Mutating a nanobody against ribosomal protein bS6

The starting design was a 122-residue nanobody, modelled across the strands and adjoining loops of small ribosomal subunit protein bS6 from Spirochaeta thermophila. All structures and outcomes here were computed, and none was measured in an assay.

Target: MTSLAISLKMVRQAEKRRKTVRTYELVCVFRSEQELYAQGKQKTVEVLSKHEAQIQKEEDMGERQLAYQIKKQTRGHYYVWVFNAKPEIISKLEHDLKYIPEVLRFLVTRVDTK

Starting nanobody: EVQLQASGGGFVQPGGSLRLSCAASGSIDSVFAIGWFRQAPGKEREFVSAIYIFGSGRSYYADSVKGRFTISRDNSKNTVYLQMNSLRAEDTATYYCAPLYIGPRGLEYDYWGQGTQVTVSS

With each chain numbered sequentially, rather than by an antibody scheme, binder F32 and I102 shared a hydrophobic patch at target V27 and L107. Binder F54 lay against target M61, R64 and Y78, and binder R58 formed a salt bridge with target E25. Framework and CDR3 residues held the target's N-terminal segment. Each variant was built from and compared with the template, the best design up to that point. Mutations always refer to the binder.

I102V/G103D/L107Y, in CDR3, was predicted to destabilize the complex severely. I102 had touched target V27, R105 and L107, while binder L107 had met target L8 and L107. Shortening one hydrophobic side chain and enlarging the other may have spoiled the fit, as might a charge at G103, but the variant had no reliable pose to inspect.

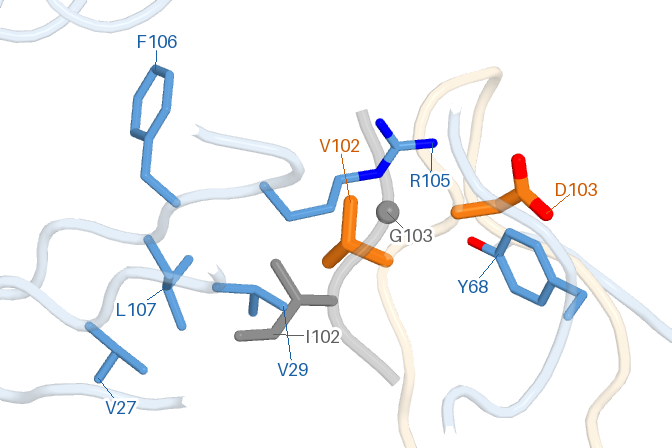
I102V and G103D laid onto the template's pose near target V27, Y68, R105 and L107, with old side chains gray, new ones orange and target residues blue. Only one of the repeated predictions is pictured each time, with dashes for its possible hydrogen bonds; the text follows the consensus of the predictions, so the two can differ.

P104N/E108G/Y109H gave a large predicted loss. These CDR3 positions had contacted target R105, A5 and I6, respectively, and Y109 had made a backbone hydrogen bond with target L4. The mutant could not be placed with confidence, perhaps because losing a proline and adding a glycine loosened the loop.

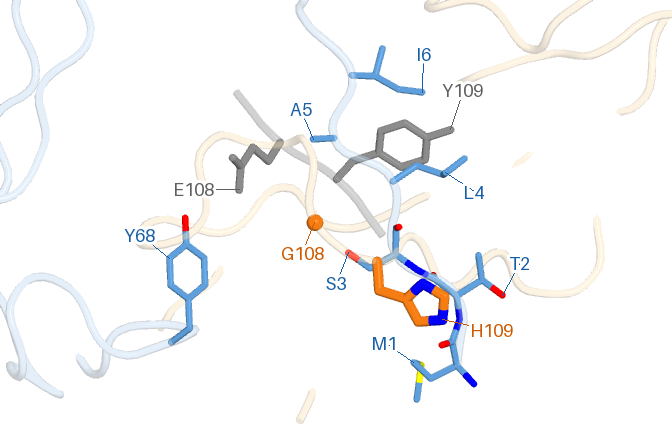
Y109H and E108G laid onto the template's pose beside target L4, A5 and I6.

With S30N/G103R/R105G, predicted affinity fell sharply. S30 in CDR1 had rested against target L66 and A67, while binder G103 and R105 had only grazed the target. The new pose was uncertain, though an arginine at 103, near target R105, could have brought crowding and charge repulsion.

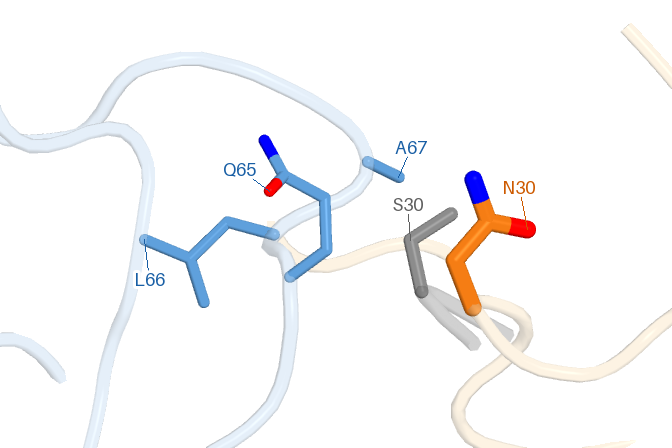
S30N beside target Q65, L66 and A67.

F54W/Y101R/D110T made the modelled interaction much weaker, and no dependable pose emerged. F54 in CDR2 had fitted against target M61, R64 and Y78, and Y101 in CDR3 against target A67; D110 had been peripheral. Both aromatic contacts were altered together, so neither could be singled out.

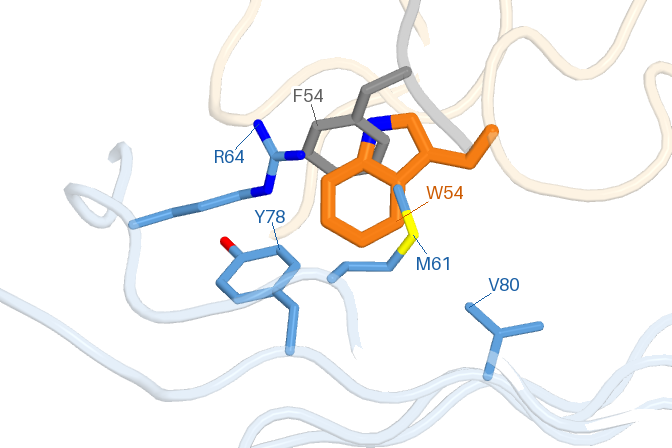
F54W among target M61, R64, Y78 and V80.

P104G alone was a large predicted loss. The proline had leaned on target R105, and with glycine the binding pose became uncertain. Proline both offers a nonpolar ring and restricts the backbone, so CDR3 probably lost a contact and some rigidity at once.

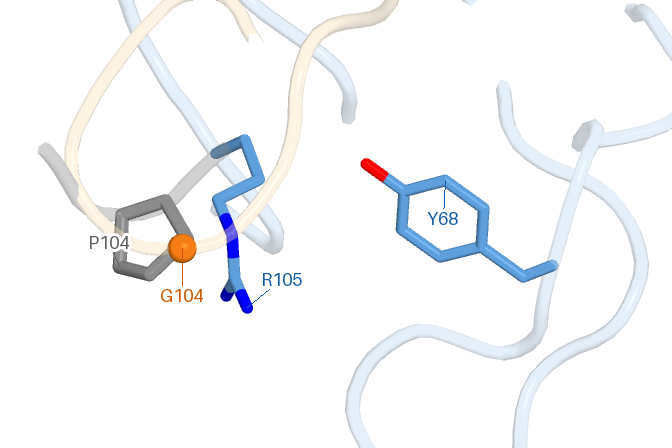
P104G near target Y68 and R105.

Y109I/D110I was predicted to stabilize the complex greatly. I109 gave up the tyrosine's backbone bond to target L4 and its contact with I6. However, where D110 had merely brushed target T2 and S3, I110 settled against target Y68, a ring plausibly better suited to a nonpolar neighbor. Binder D29 also gained a salt bridge to target R64 and a hydrogen bond to the Q65 backbone, and binder I102 reached target F106. This became the template.

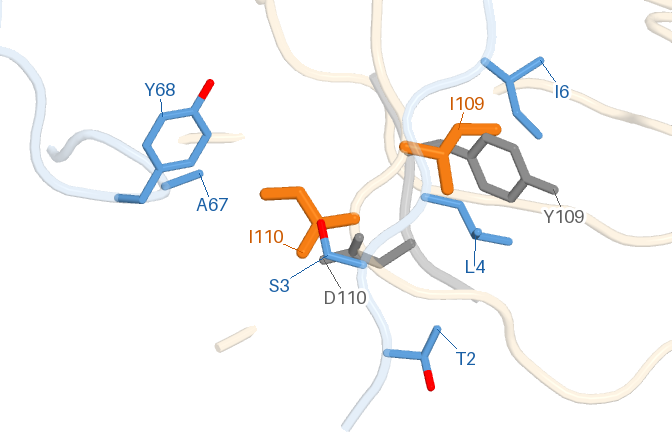
D110I and Y109I with target S3, L4, I6 and Y68.

Predicted affinity increased with I28T/Y52T/R58L. In CDR2, Y52 had hydrogen-bonded to target T109, and R58 had by then been resting on target V111. Now T52 touched target M61, and L58 lay against target E25, M61 and V80, a largely nonpolar surface that likely suited leucine. In CDR1, position 28 had lacked a steady contact, but T28 and V31 both made backbone hydrogen bonds to target R64. Binder D29 lost its new bonds, and binder F32 traded target L107 for Y78. All three mutations were carried forward, their separate contributions unknown.

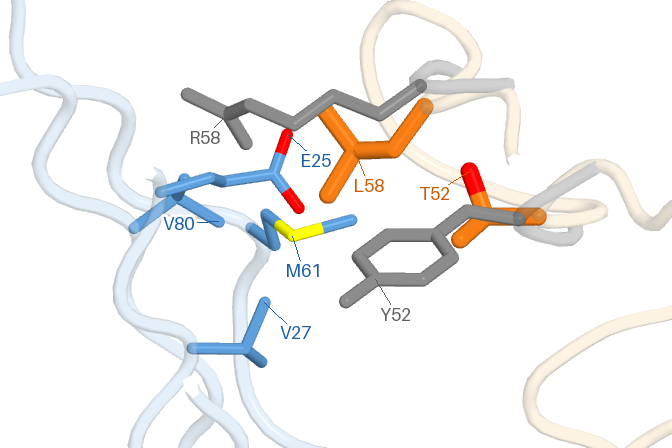
R58L and Y52T, with the old binder laid onto the new pose, near target E25, V27, M61 and V80.

Reverting position 110 with I110D made the modelled interaction far weaker. In this template I110 only skimmed target S3 and L4, and the aspartate hardly reached target Y68. Yet the pose shifted: binder I102 left target V27 and met Y78, while binder F47 and Y60 lost target L8 and T109. This isolated a preference for isoleucine over aspartate, possibly through the seating of CDR3, since the direct contacts explained little.

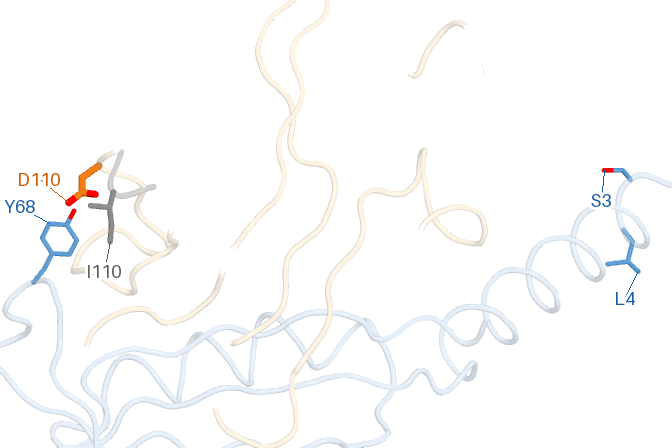
I110D near target S3, L4 and Y68.

L107D was predicted to destabilize the complex strongly, leaving no credible pose. The leucine had nestled among target L8, M10 and L107. A carboxylate there would probably shed water without finding a polar partner.

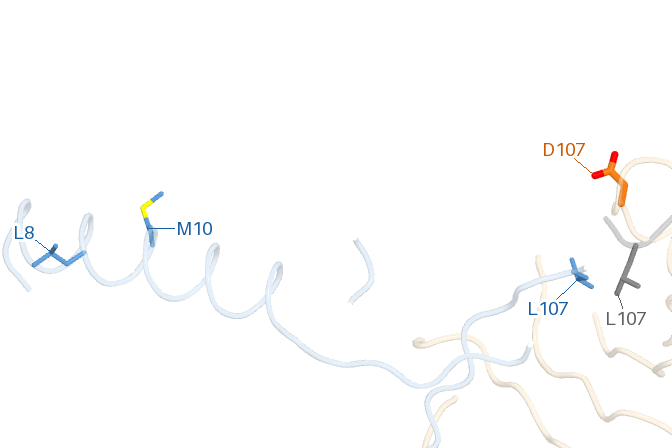
Binder L107D facing target L8, M10 and L107.

I102F/R105Y/I109F brought a steep predicted loss. F102 kept the isoleucine's partners and added target V29 and F106, F109 touched target L4 instead of I6, and Y105 stayed marginal. Meanwhile, binder P104 lost target R105 and binder W112 lost target L4. The bulkier rings may have displaced their neighbors, offsetting the broader contact at 102.

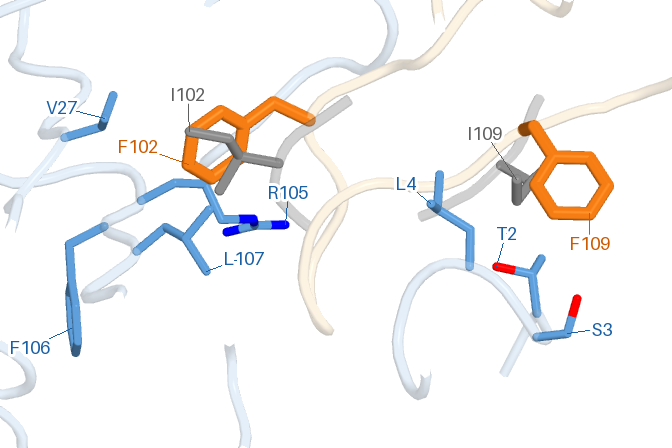
I102F and I109F with target L4, V27, R105, F106 and L107.

For G55N/L100P/Y101H, predicted affinity decreased substantially. N55 gained a backbone hydrogen bond to target E59, which the glycine had scarcely touched, and binder D29 formed a salt bridge with target R75. But H101 kept only target A67, where tyrosine had also reached Y68, and binder T28, F32 and F54 lost target R64, V27 and Y78, respectively. Position 100 had no steady contact either way, though proline could have reshaped CDR3. The added polar bonds apparently did not repay the losses.

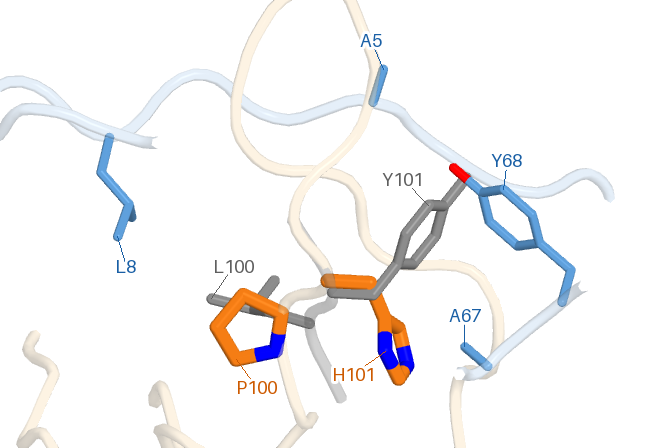
Y101H and L100P with target A5, L8, A67 and Y68.

The single CDR2 mutation I53F weakened the modelled interaction drastically. I53 had only grazed target R64, so its contacts did not explain why the pose became unreliable. A larger ring may have disturbed the loop that presents F54.

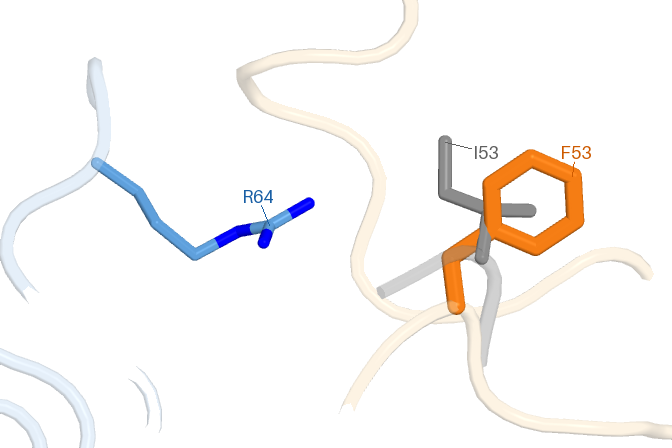
I53F beside target R64.

F54A/I110S produced a large predicted loss and an unresolved pose. Alanine removed the ring that had spanned target M61, R64 and Y78, while serine put a polar group at 110, where isoleucine had lightly touched target S3 and L4. Either could have been responsible.

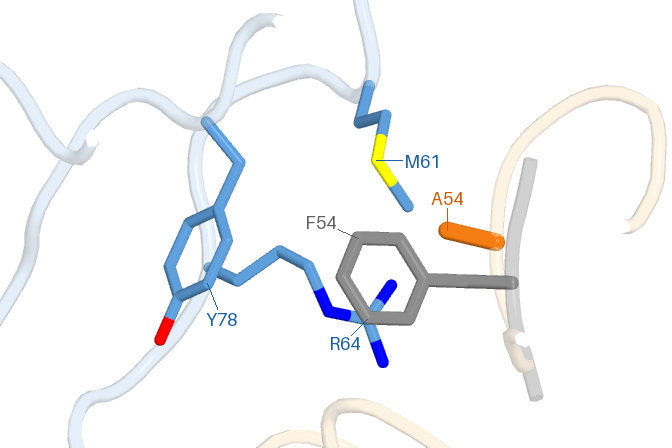
F54A opposite target M61, R64 and Y78.

S30G/Y101H/I102Q was predicted to destabilize the complex heavily. S30 and Y101 had flanked target A67, and I102 had covered target V27, R105 and L107. No trustworthy pose resulted, but a polar glutamine seemed a poor match for that mostly hydrophobic patch.

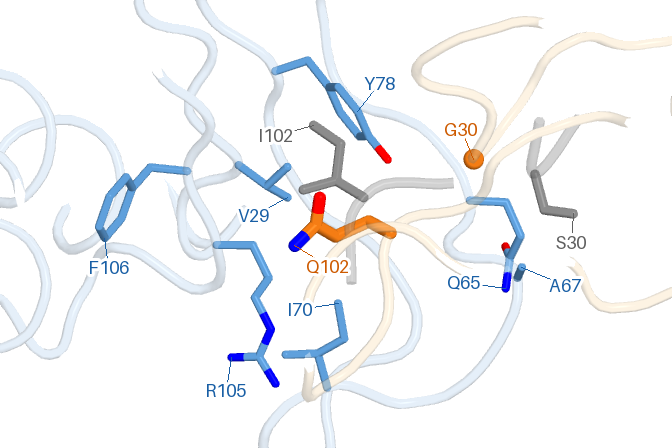
I102Q and S30G with target V29, Q65, A67, R105 and F106.

Predicted affinity dropped steeply with S30R/F54L/L100W. A long charged residue replaced the serine beside target Q65 and A67, leucine replaced the ring at target M61, R64 and Y78, and the noncontacting position 100 grew bulkier. Without a confident model, the cause remained open.

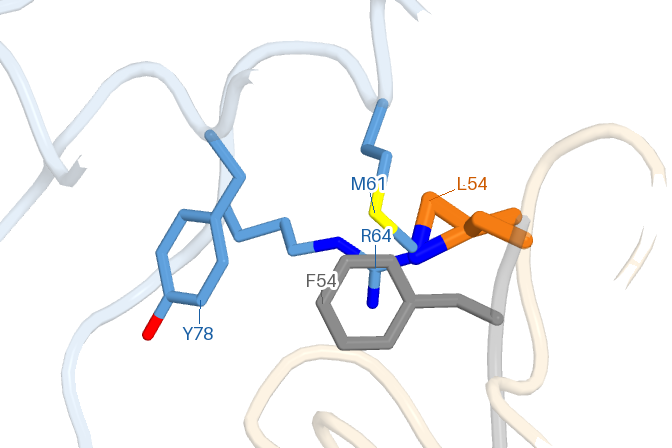
F54L near target M61, R64 and Y78.

I109Y, restoring the original tyrosine, was a predicted gain and was kept. The contacts did not account for it: I109 had touched target I6, Y109 had no steady partner, and binder F47, L107 and W112 lost contacts with target L8 or L4. Together with I110D, this suggested that the earlier gain from Y109I/D110I came from position 110.

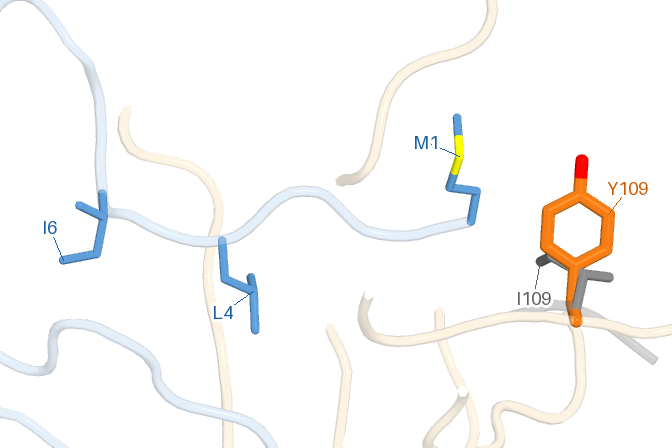
I109Y near target M1, L4 and I6.

That variant, I28T/Y52T/R58L/D110I relative to the start, was the best overall, with a confidently modelled interface and much higher predicted affinity than the starting design.

Final nanobody: EVQLQASGGGFVQPGGSLRLSCAASGSTDSVFAIGWFRQAPGKEREFVSAITIFGSGLSYYADSVKGRFTISRDNSKNTVYLQMNSLRAEDTATYYCAPLYIGPRGLEYIYWGQGTQVTVSS

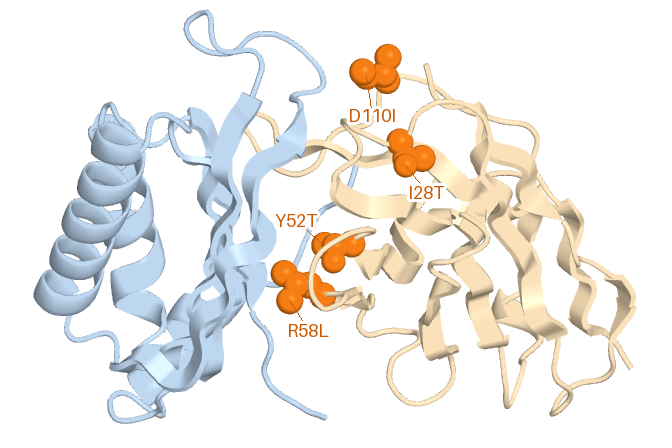
The whole final complex, with the target pale blue, the binder pale orange and side chains that differ from the start as orange spheres.

The predictions favor a binder that covers this target's strands with well-fitted nonpolar side chains. Binder F32, I102 and L107 cover the patch at target V27 and L107, while F54, T52 and L58 gather around target M61. Hydrogen bonds complete the interface: binder T28 and V31 to target R64, S56 to target E59, and Y60 to target E25. Binder S30 and Y101 hold the loop at target A67.

Single mutations support proline at binder position 104, leucine at 107, tyrosine at 109 and isoleucine at 53 and 110, each against only one alternative. The case for F54, Y101 and I102 is less direct, since their unfavorable replacements always came with other mutations. The predictions argue against aspartate at 107 or 110, glycine at 104 and a bulky ring at 53, and against assuming that added contacts mean a more stable complex.